Nanobody design against a Zymoseptoria zinc ribbon protein

The target is a GRF-like zinc ribbon domain-containing protein from Zymoseptoria.

Target sequence: MVSINLPAGPAEPNCSRCGAHNDDLTRLITKTSNRNGNAGRPYLKCLPCERFVTFDDRRGTSANHQPCDCEKPSRLQLAGKAKGRKLHFVCATGTCGFYTAKVNGEGDVAVIEEDLIGRLAGLLI

Starting nanobody, numbered sequentially along the chain: EVQLVESGGGLVQAGGSLRLSCVASGIILRDHIIAWYRQPPGNERDWVATIRGDRTMYADSVKGRFTVSRDNAKNTLYLQMNSLEPEDTATYYCWDRRNDIWGQGTLVTVSS

The two are predicted to dock like this:
């Protein structure tokens, strides 16, 4: 039997718009119908602003990833199908609007093939 | 025009040291967030270190061995690399976050 080792979410998540944290954030589960590789993934929503803050897991984070603009951990994420399944980094805590592309060895934006989307949780992306 | 030019790469034995340079034109380095990245052969570009004003941040894989510094009079960023290992073999790039501009890279080869 393979154990599930998903770590707790990032420390001190907060809304970049109003600064909401703790009890002002609500935890929700991404619908099983999600087609971006996030089905069943927990996330935090700002109650005052009614907007997505961040995922409540450590998927896509690493101590070797560049920090965000507020010097907190960044998270590697996958863009939707309409945006070409491009890989990018965001602020893992939701604190700032950091966004930058992940580049491959040739300096081009890294992308994920559609047939790999269902395996993202196992790849820690 | 904004331009970054890396230099100082070469062949070095494991345990050795090298200092890389990144000379900037068209920007004042102190006013920008600048990072070092590296691309091991056949791999993607990995973050190494960032300097923002006087603050520096390092990937865990290089902490304690690599040091970033800046000479504002020469508008030049340095990466001092000590205790080099074969796994440090890569092309090293500097990157300006604001303009999304890369240098051409400088190759570092660490032999065992």
């Amino acid at each position: 039997m393979v154990s599930i080792n998903l770590p707790a979410g990032p420390a001190e998540p907060n809304c970049s718009r109003c600064g909401a944290h703790n009890d002002d954030l609500t935890r929700l589960i991404t619908k099983t119908s999600n087609r971006n590789g996030n089905a069943g993934r927990p996330y935090l929503k700002c109650l005052p602003c009614e907007r997505f803050v961040t995922f409540d897991d450590r998927r896509g984070t690493s101590a070797n990833h560049q920090p965000c603009d507020c010097e907190k951990p960044s998270r590697l994420q996958l863009a939707g199908k309409a945006k070409g399944r491009k890989l990018h980094f965001v602020c893992a805590t939701g604190t700032c609007g950091f966004y930058t592309a992940k580049v491959n060895g040739e300096g081009d934006v890294a992308v994920i093939e559609e047939d790999l989307i269902g395996r993202l949780a196992g790849l820690l992306i | 025009e904004v331009q970054l030019v890396e230099s100082g790469g070469g062949l070095v034995q494991a345990g050795g040291s090298l200092r890389l340079s990144c000379v900037a034109s068209g920007i004042i380095l102190r006013d920008h967030i600048i990072a070092w990245y590296r691309q091991p052969p056949g791999n993607e570009r990995d973050w190494v270190a960032t300097i923002r004003g006087d603050r520096t941040m390092y990937a865990d894989s290089v902490k304690g061995r690599f040091t970033v510094s800046r000479d504002n009079a020469k508008n030049t960023l340095y990466l001092q690399m000590n205790s080099l290992e074969p796994e440090d073999t890569a092309t090293y790039y500097c990157w300006d976050r604001r303009n999304d501009i890369w240098g051409q890279g400088t190759l570092v080869t660490v032999s065992s």

All structures and binding effects here come from computer prediction, not laboratory measurement.

What happens when the binder has lysine in place of Arg52 in CDR2 and phenylalanine in place of Arg97 in CDR3?

Prediction: The candidate underperforms the starting design in silico and has no reliable pose. Both arginines originally engage target Asp69, Arg52 through its backbone and Arg97 through a salt bridge. Phenylalanine cannot form that bridge, though either replacement could be responsible.

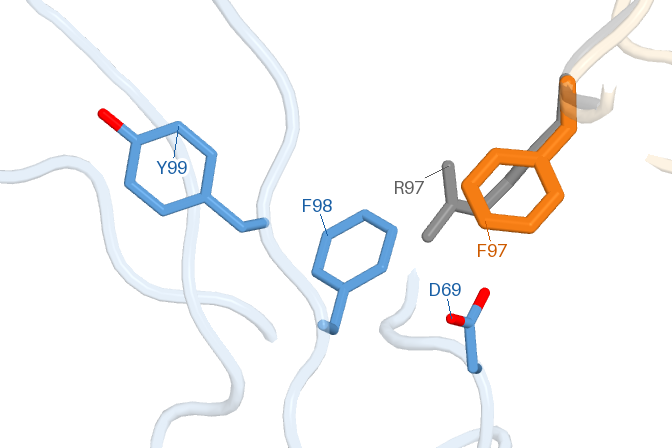
Phenylalanine (orange) in place of binder Arg97 (gray), overlaid on the earlier pose, with target Asp69, Phe98 and Tyr99 (blue). Throughout, dashed lines are the polar contacts of just the one model drawn; the discussion ignores those that don't recur across predictions.

How does the binder fare with phenylalanine in place of both Met57 and Tyr58 in CDR2?

Prediction: It is expected to bind more tightly and becomes the running best. Like methionine, Phe57 rests against target Pro67 and Glu71, and aromatic rings often pair well with proline. Position 58 makes no lasting contact. Elsewhere, binder Arg52 gains a salt bridge to target Asp69, and binder Arg45 a hydrogen bond to the target's Gly105 backbone.

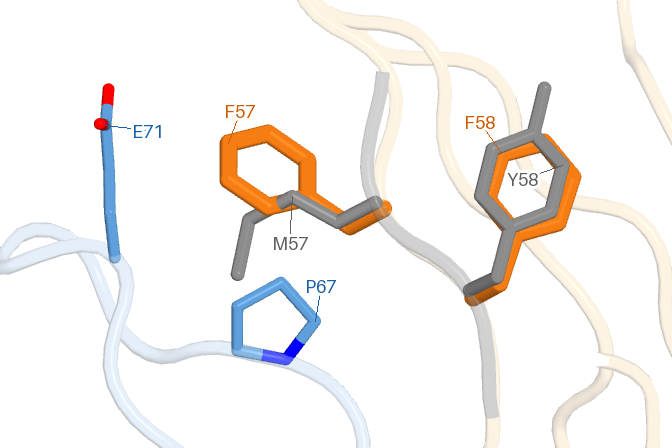
Phenylalanines at binder positions 57 and 58, with target Pro67 and Glu71.

What about tyrosine in place of the binder's Arg52, with phenylalanine in place of Arg97?

Prediction: This ranks far worse than the running best, and its placement is uncertain. Neither ring is positively charged, so losing both salt bridges to target Asp69 is a likely cause.

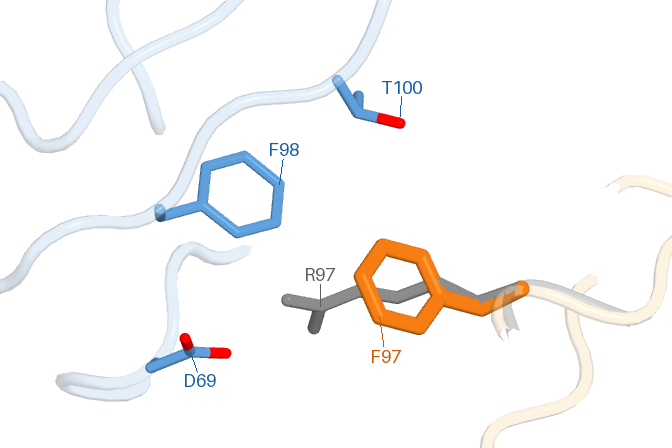
Phenylalanine at binder position 97, overlaid on the earlier pose, with target Asp69, Phe98 and Thr100.

What follows from asparagine in place of the binder's Arg52 and methionine in place of Phe57?

Prediction: Predicted affinity is lower. The short, neutral Asn52 has no steady contact, whereas arginine reaches target Asp69. Met57 still meets target Pro67 and Glu71, but without a ring. Both changes may contribute.

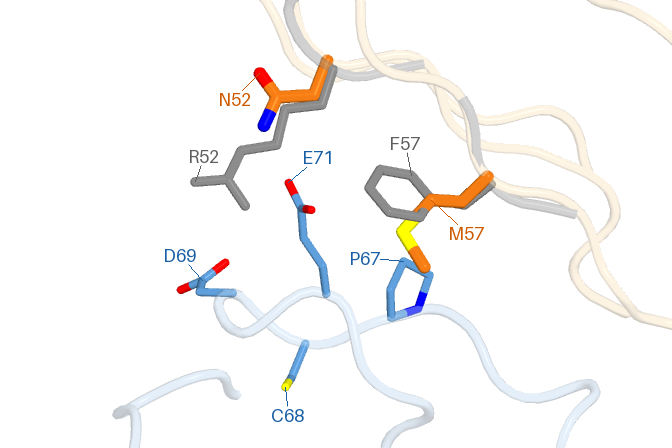
Asparagine at binder position 52 and methionine at 57, with target Pro67, Cys68, Asp69 and Glu71.

How does tyrosine in place of the binder's Phe57 compare?

Prediction: The candidate is predicted to bind much more weakly. Only a hydroxyl is added, and it may fit poorly beside target Pro67 and Glu71. With no dependable pose, the contacts cannot explain the drop.

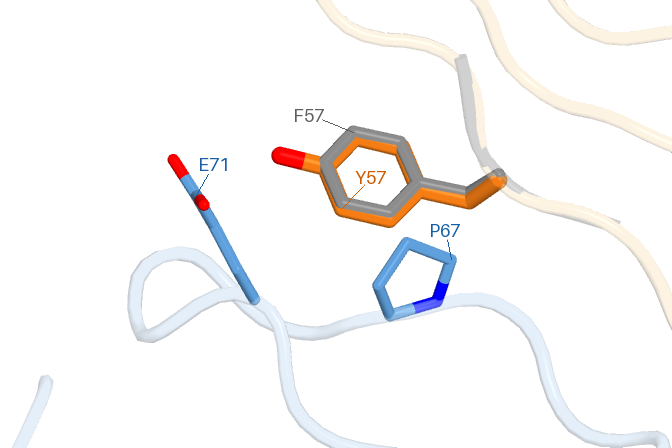
Tyrosine at binder position 57, with target Pro67 and Glu71.

And tryptophan in place of the binder's Phe57?

Prediction: It ranks worse. The larger ring still touches target Pro67 and Glu71, but binder Arg52 loses its salt bridge to target Asp69. The extra bulk may shift the neighboring contacts.

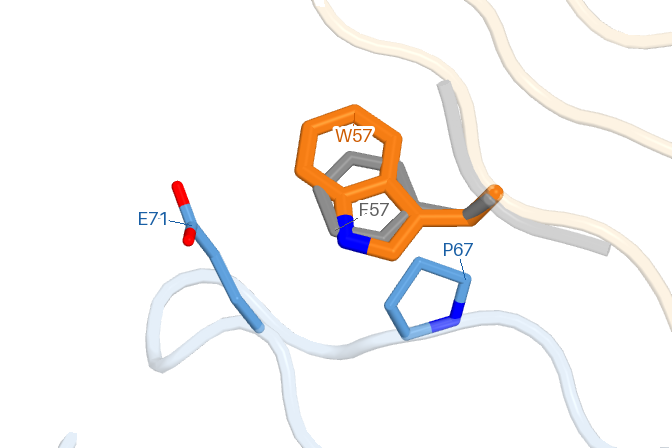
Tryptophan at binder position 57, with target Pro67 and Glu71.

What if the binder takes glutamate in place of Phe57 and isoleucine in place of Ala59, also in CDR2?

Prediction: The pair is expected to reduce affinity sharply, and no clear binding mode emerges. Glutamate could repel target Glu71, while isoleucine could crowd target Asn64, where alanine nestles. The two effects cannot be separated.

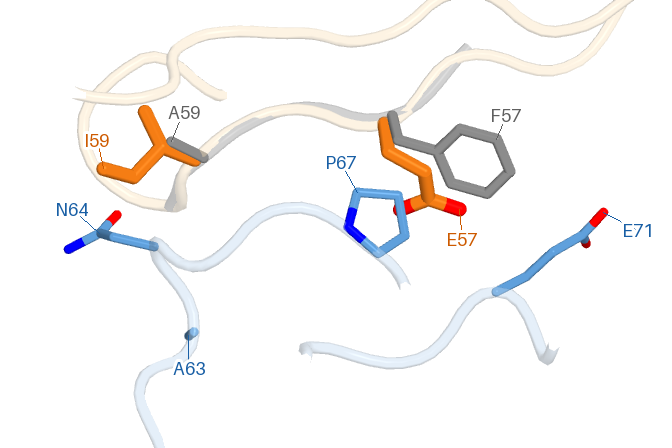
Glutamate at binder position 57 and isoleucine at 59, overlaid on the earlier pose, with target Ala63, Asn64, Pro67 and Glu71.

What does alanine in place of the binder's Phe57 do?

Prediction: It underperforms in silico. The methyl group touches target Pro67 but no longer Glu71, so it probably covers too little surface. Binder Arg52 trades its salt bridge with target Asp69 for a backbone hydrogen bond, and binder Arg45 loses its bond to target Gly105.

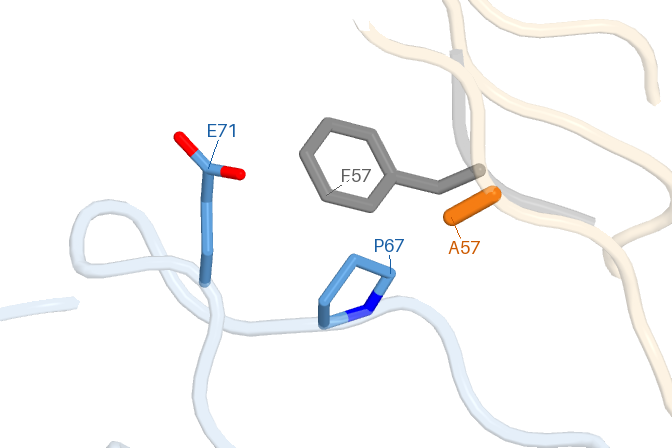
Alanine at binder position 57, with target Pro67 and Glu71.

How do leucine in place of the binder's Phe57 and glutamine in place of Arg97 fare together?

Prediction: Predicted affinity is far lower, with no trustworthy pose. Arg97 normally pairs with target Asp69 and lies against target Phe98. Glutamine is shorter and uncharged, which may matter, although the ring at 57 is gone too.

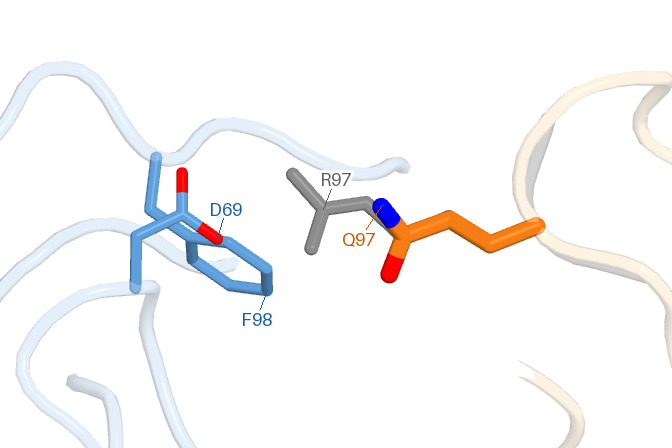
Glutamine at binder position 97, overlaid on the earlier pose, with target Asp69 and Phe98.

What about leucine in place of the binder's Phe57, with histidine in place of Trp95 in CDR3?

Prediction: This candidate ranks worse. Leu57 keeps target Pro67 but misses Glu71. Trp95 only grazes target Gln66 and Thr100, and histidine makes no steady contact. Binder Tyr37 also loses its hydrogen bond to target Gln66, and binder Arg45 its packing on target Val103 and bond to Gly105. The smaller side chains may loosen the fit.

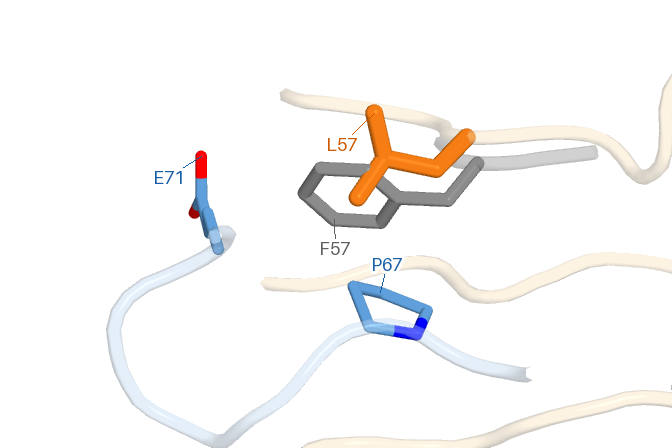
Leucine at binder position 57, with target Pro67 and Glu71.

What comes of serine in place of the binder's Arg55 in CDR2 and glutamate in place of Trp95?

Prediction: Much weaker binding is predicted, and the pose is unresolved. Serine cannot keep arginine's salt bridge to target Glu71, and glutamate swaps a large ring for a charge at the edge of the contact. Either could be costly.

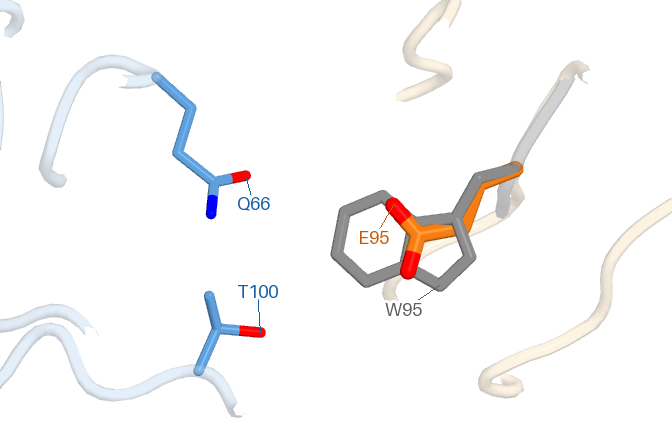
Glutamate at binder position 95, overlaid on the earlier pose, with target Gln66 and Thr100.

What is the effect of asparagine in place of the binder's Asp100 in CDR3?

Prediction: The candidate outperforms the running best in silico and takes its place. Neither side chain makes steady contact with the target, so the contacts offer no explanation. Removing a negative charge might help indirectly near an acidic patch.

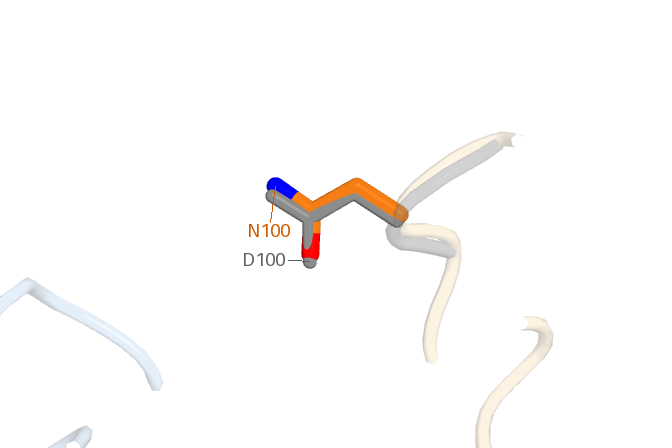
Asparagine at binder position 100, with no target residue close enough to draw.

How does the binder respond to lysine in place of Arg52 and tryptophan in place of Phe57?

Prediction: It ranks far worse. Lys52 pairs with target Glu71 instead of Asp69, Trp57 still meets target Pro67 and Glu71, and binder Arg45 stops packing against target Gly105. Tryptophan alone costs less in the earlier background, suggesting that positive charge is not all that arginine supplies.

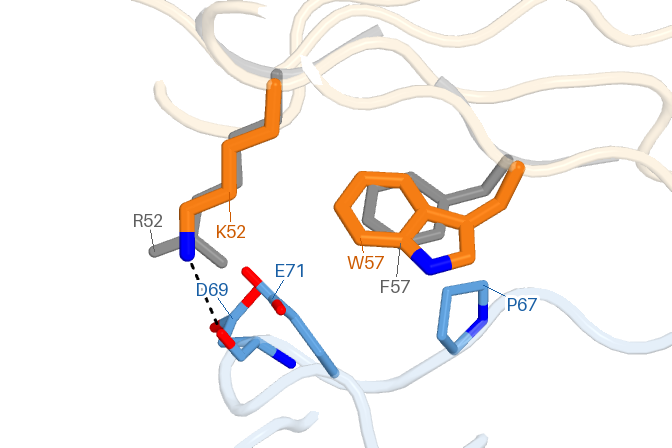
Lysine at binder position 52 and tryptophan at 57, with target Pro67, Asp69 and Glu71.

What does methionine in place of the binder's Phe57 do on its own?

Prediction: It is expected to reduce affinity. Contact with target Pro67 and Glu71 persists, and binder Arg52 gains a hydrogen bond to the target's Asp69 backbone, but binder Arg45 loses its packing against target Gly105. This isolates a preference for phenylalanine, perhaps because a rigid ring fits better than a flexible chain.

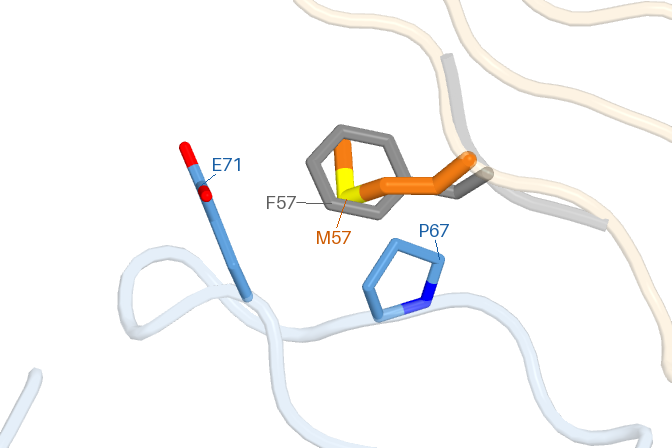
Methionine at binder position 57, with target Pro67 and Glu71.

What happens with histidine in place of the binder's Ala59?

Prediction: Binding is predicted to be weaker. Histidine still touches target Asn64, but the surrounding contacts rearrange. Binder Asp60 shifts its packing from target Ala63 to Asn64, and binder Ser61 loses its backbone hydrogen bond to target Asn64. Despite some new contacts elsewhere, the ring seems too bulky here.

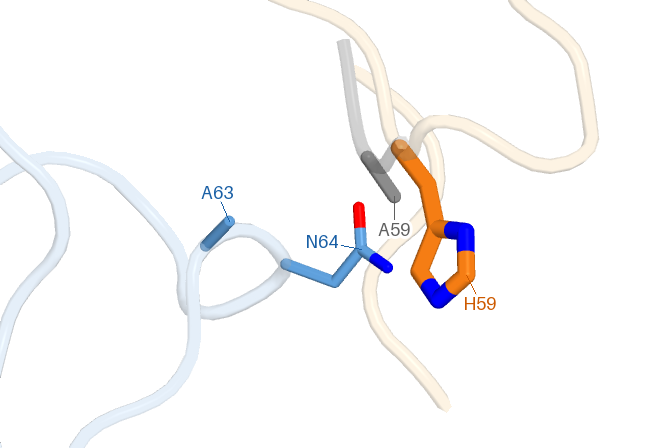
Histidine at binder position 59, with target Ala63 and Asn64.

What about aspartate in place of the binder's Thr50 and tyrosine in place of Phe58, both in CDR2?

Prediction: Predicted affinity is higher, and this becomes the running best. Thr50 only brushes target Pro67, Asp50 has no steady contact, and either ring at 58 just grazes target Ala63. Farther off, binder Arg45 gains packing and a backbone hydrogen bond with target Glu106, and binder Asp46 a salt bridge to target Lys102. Binder Tyr37 loses its bond to target Gln66, and binder Arg52 its bridge to target Asp69. The benefit appears indirect and cannot be assigned to either replacement.

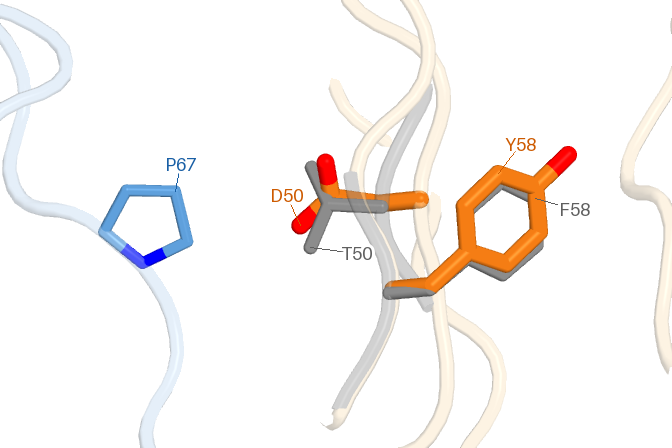
Aspartate at binder position 50 and tyrosine at 58, with target Pro67.

That candidate is the overall best. It carries Asp50, Phe57 and Asn100, with the original Tyr58 restored. It ranks far better than the start in silico, and its predicted interface is moderately confident.

Final sequence: EVQLVESGGGLVQAGGSLRLSCVASGIILRDHIIAWYRQPPGNERDWVADIRGDRTFYADSVKGRFTVSRDNAKNTLYLQMNSLEPEDTATYYCWDRRNNIWGQGTLVTVSS

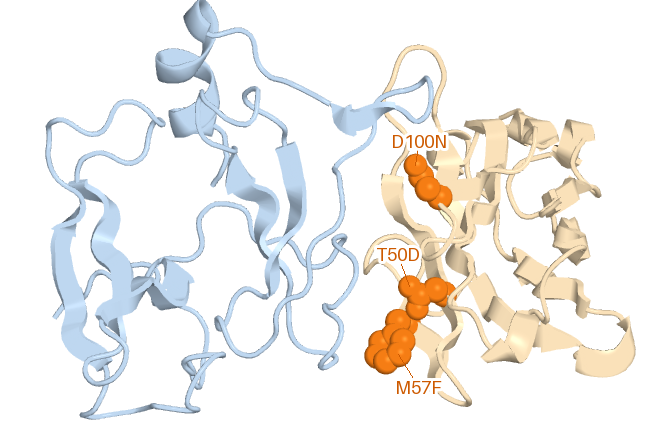
The final complex, with the target pale blue, the binder pale orange and side chains that differ from the start as orange spheres.

For this target, the predictions favor a binder with phenylalanine at 57, against target Pro67 and Glu71, and a small residue at 59, beside target Asn64. They favor keeping binder Arg55 for target Glu71, Arg97 for target Asp69 and Phe98, and Arg52, which ends up bonding to the target's backbone at Pro67 and Cys68. These arginines and binder Trp95 are only ever replaced alongside other residues, so their individual worth is less certain.

The framework carries much of the remaining modelled interface, though its residues go untested. Binder Trp47 covers target residues 64 to 67, and binder Asp60 and Ser61 hydrogen-bond to target Ala63 and Asn64. The acidic binder Glu44 and Asp46 pair with target Lys102, while binder Arg45 lies along target Val103 and Gly105 to Gly107.

The predictions disfavor smaller, larger or more polar side chains at binder position 57, bulk at 59, and removal of the arginines facing the target's Asp69 and Glu71.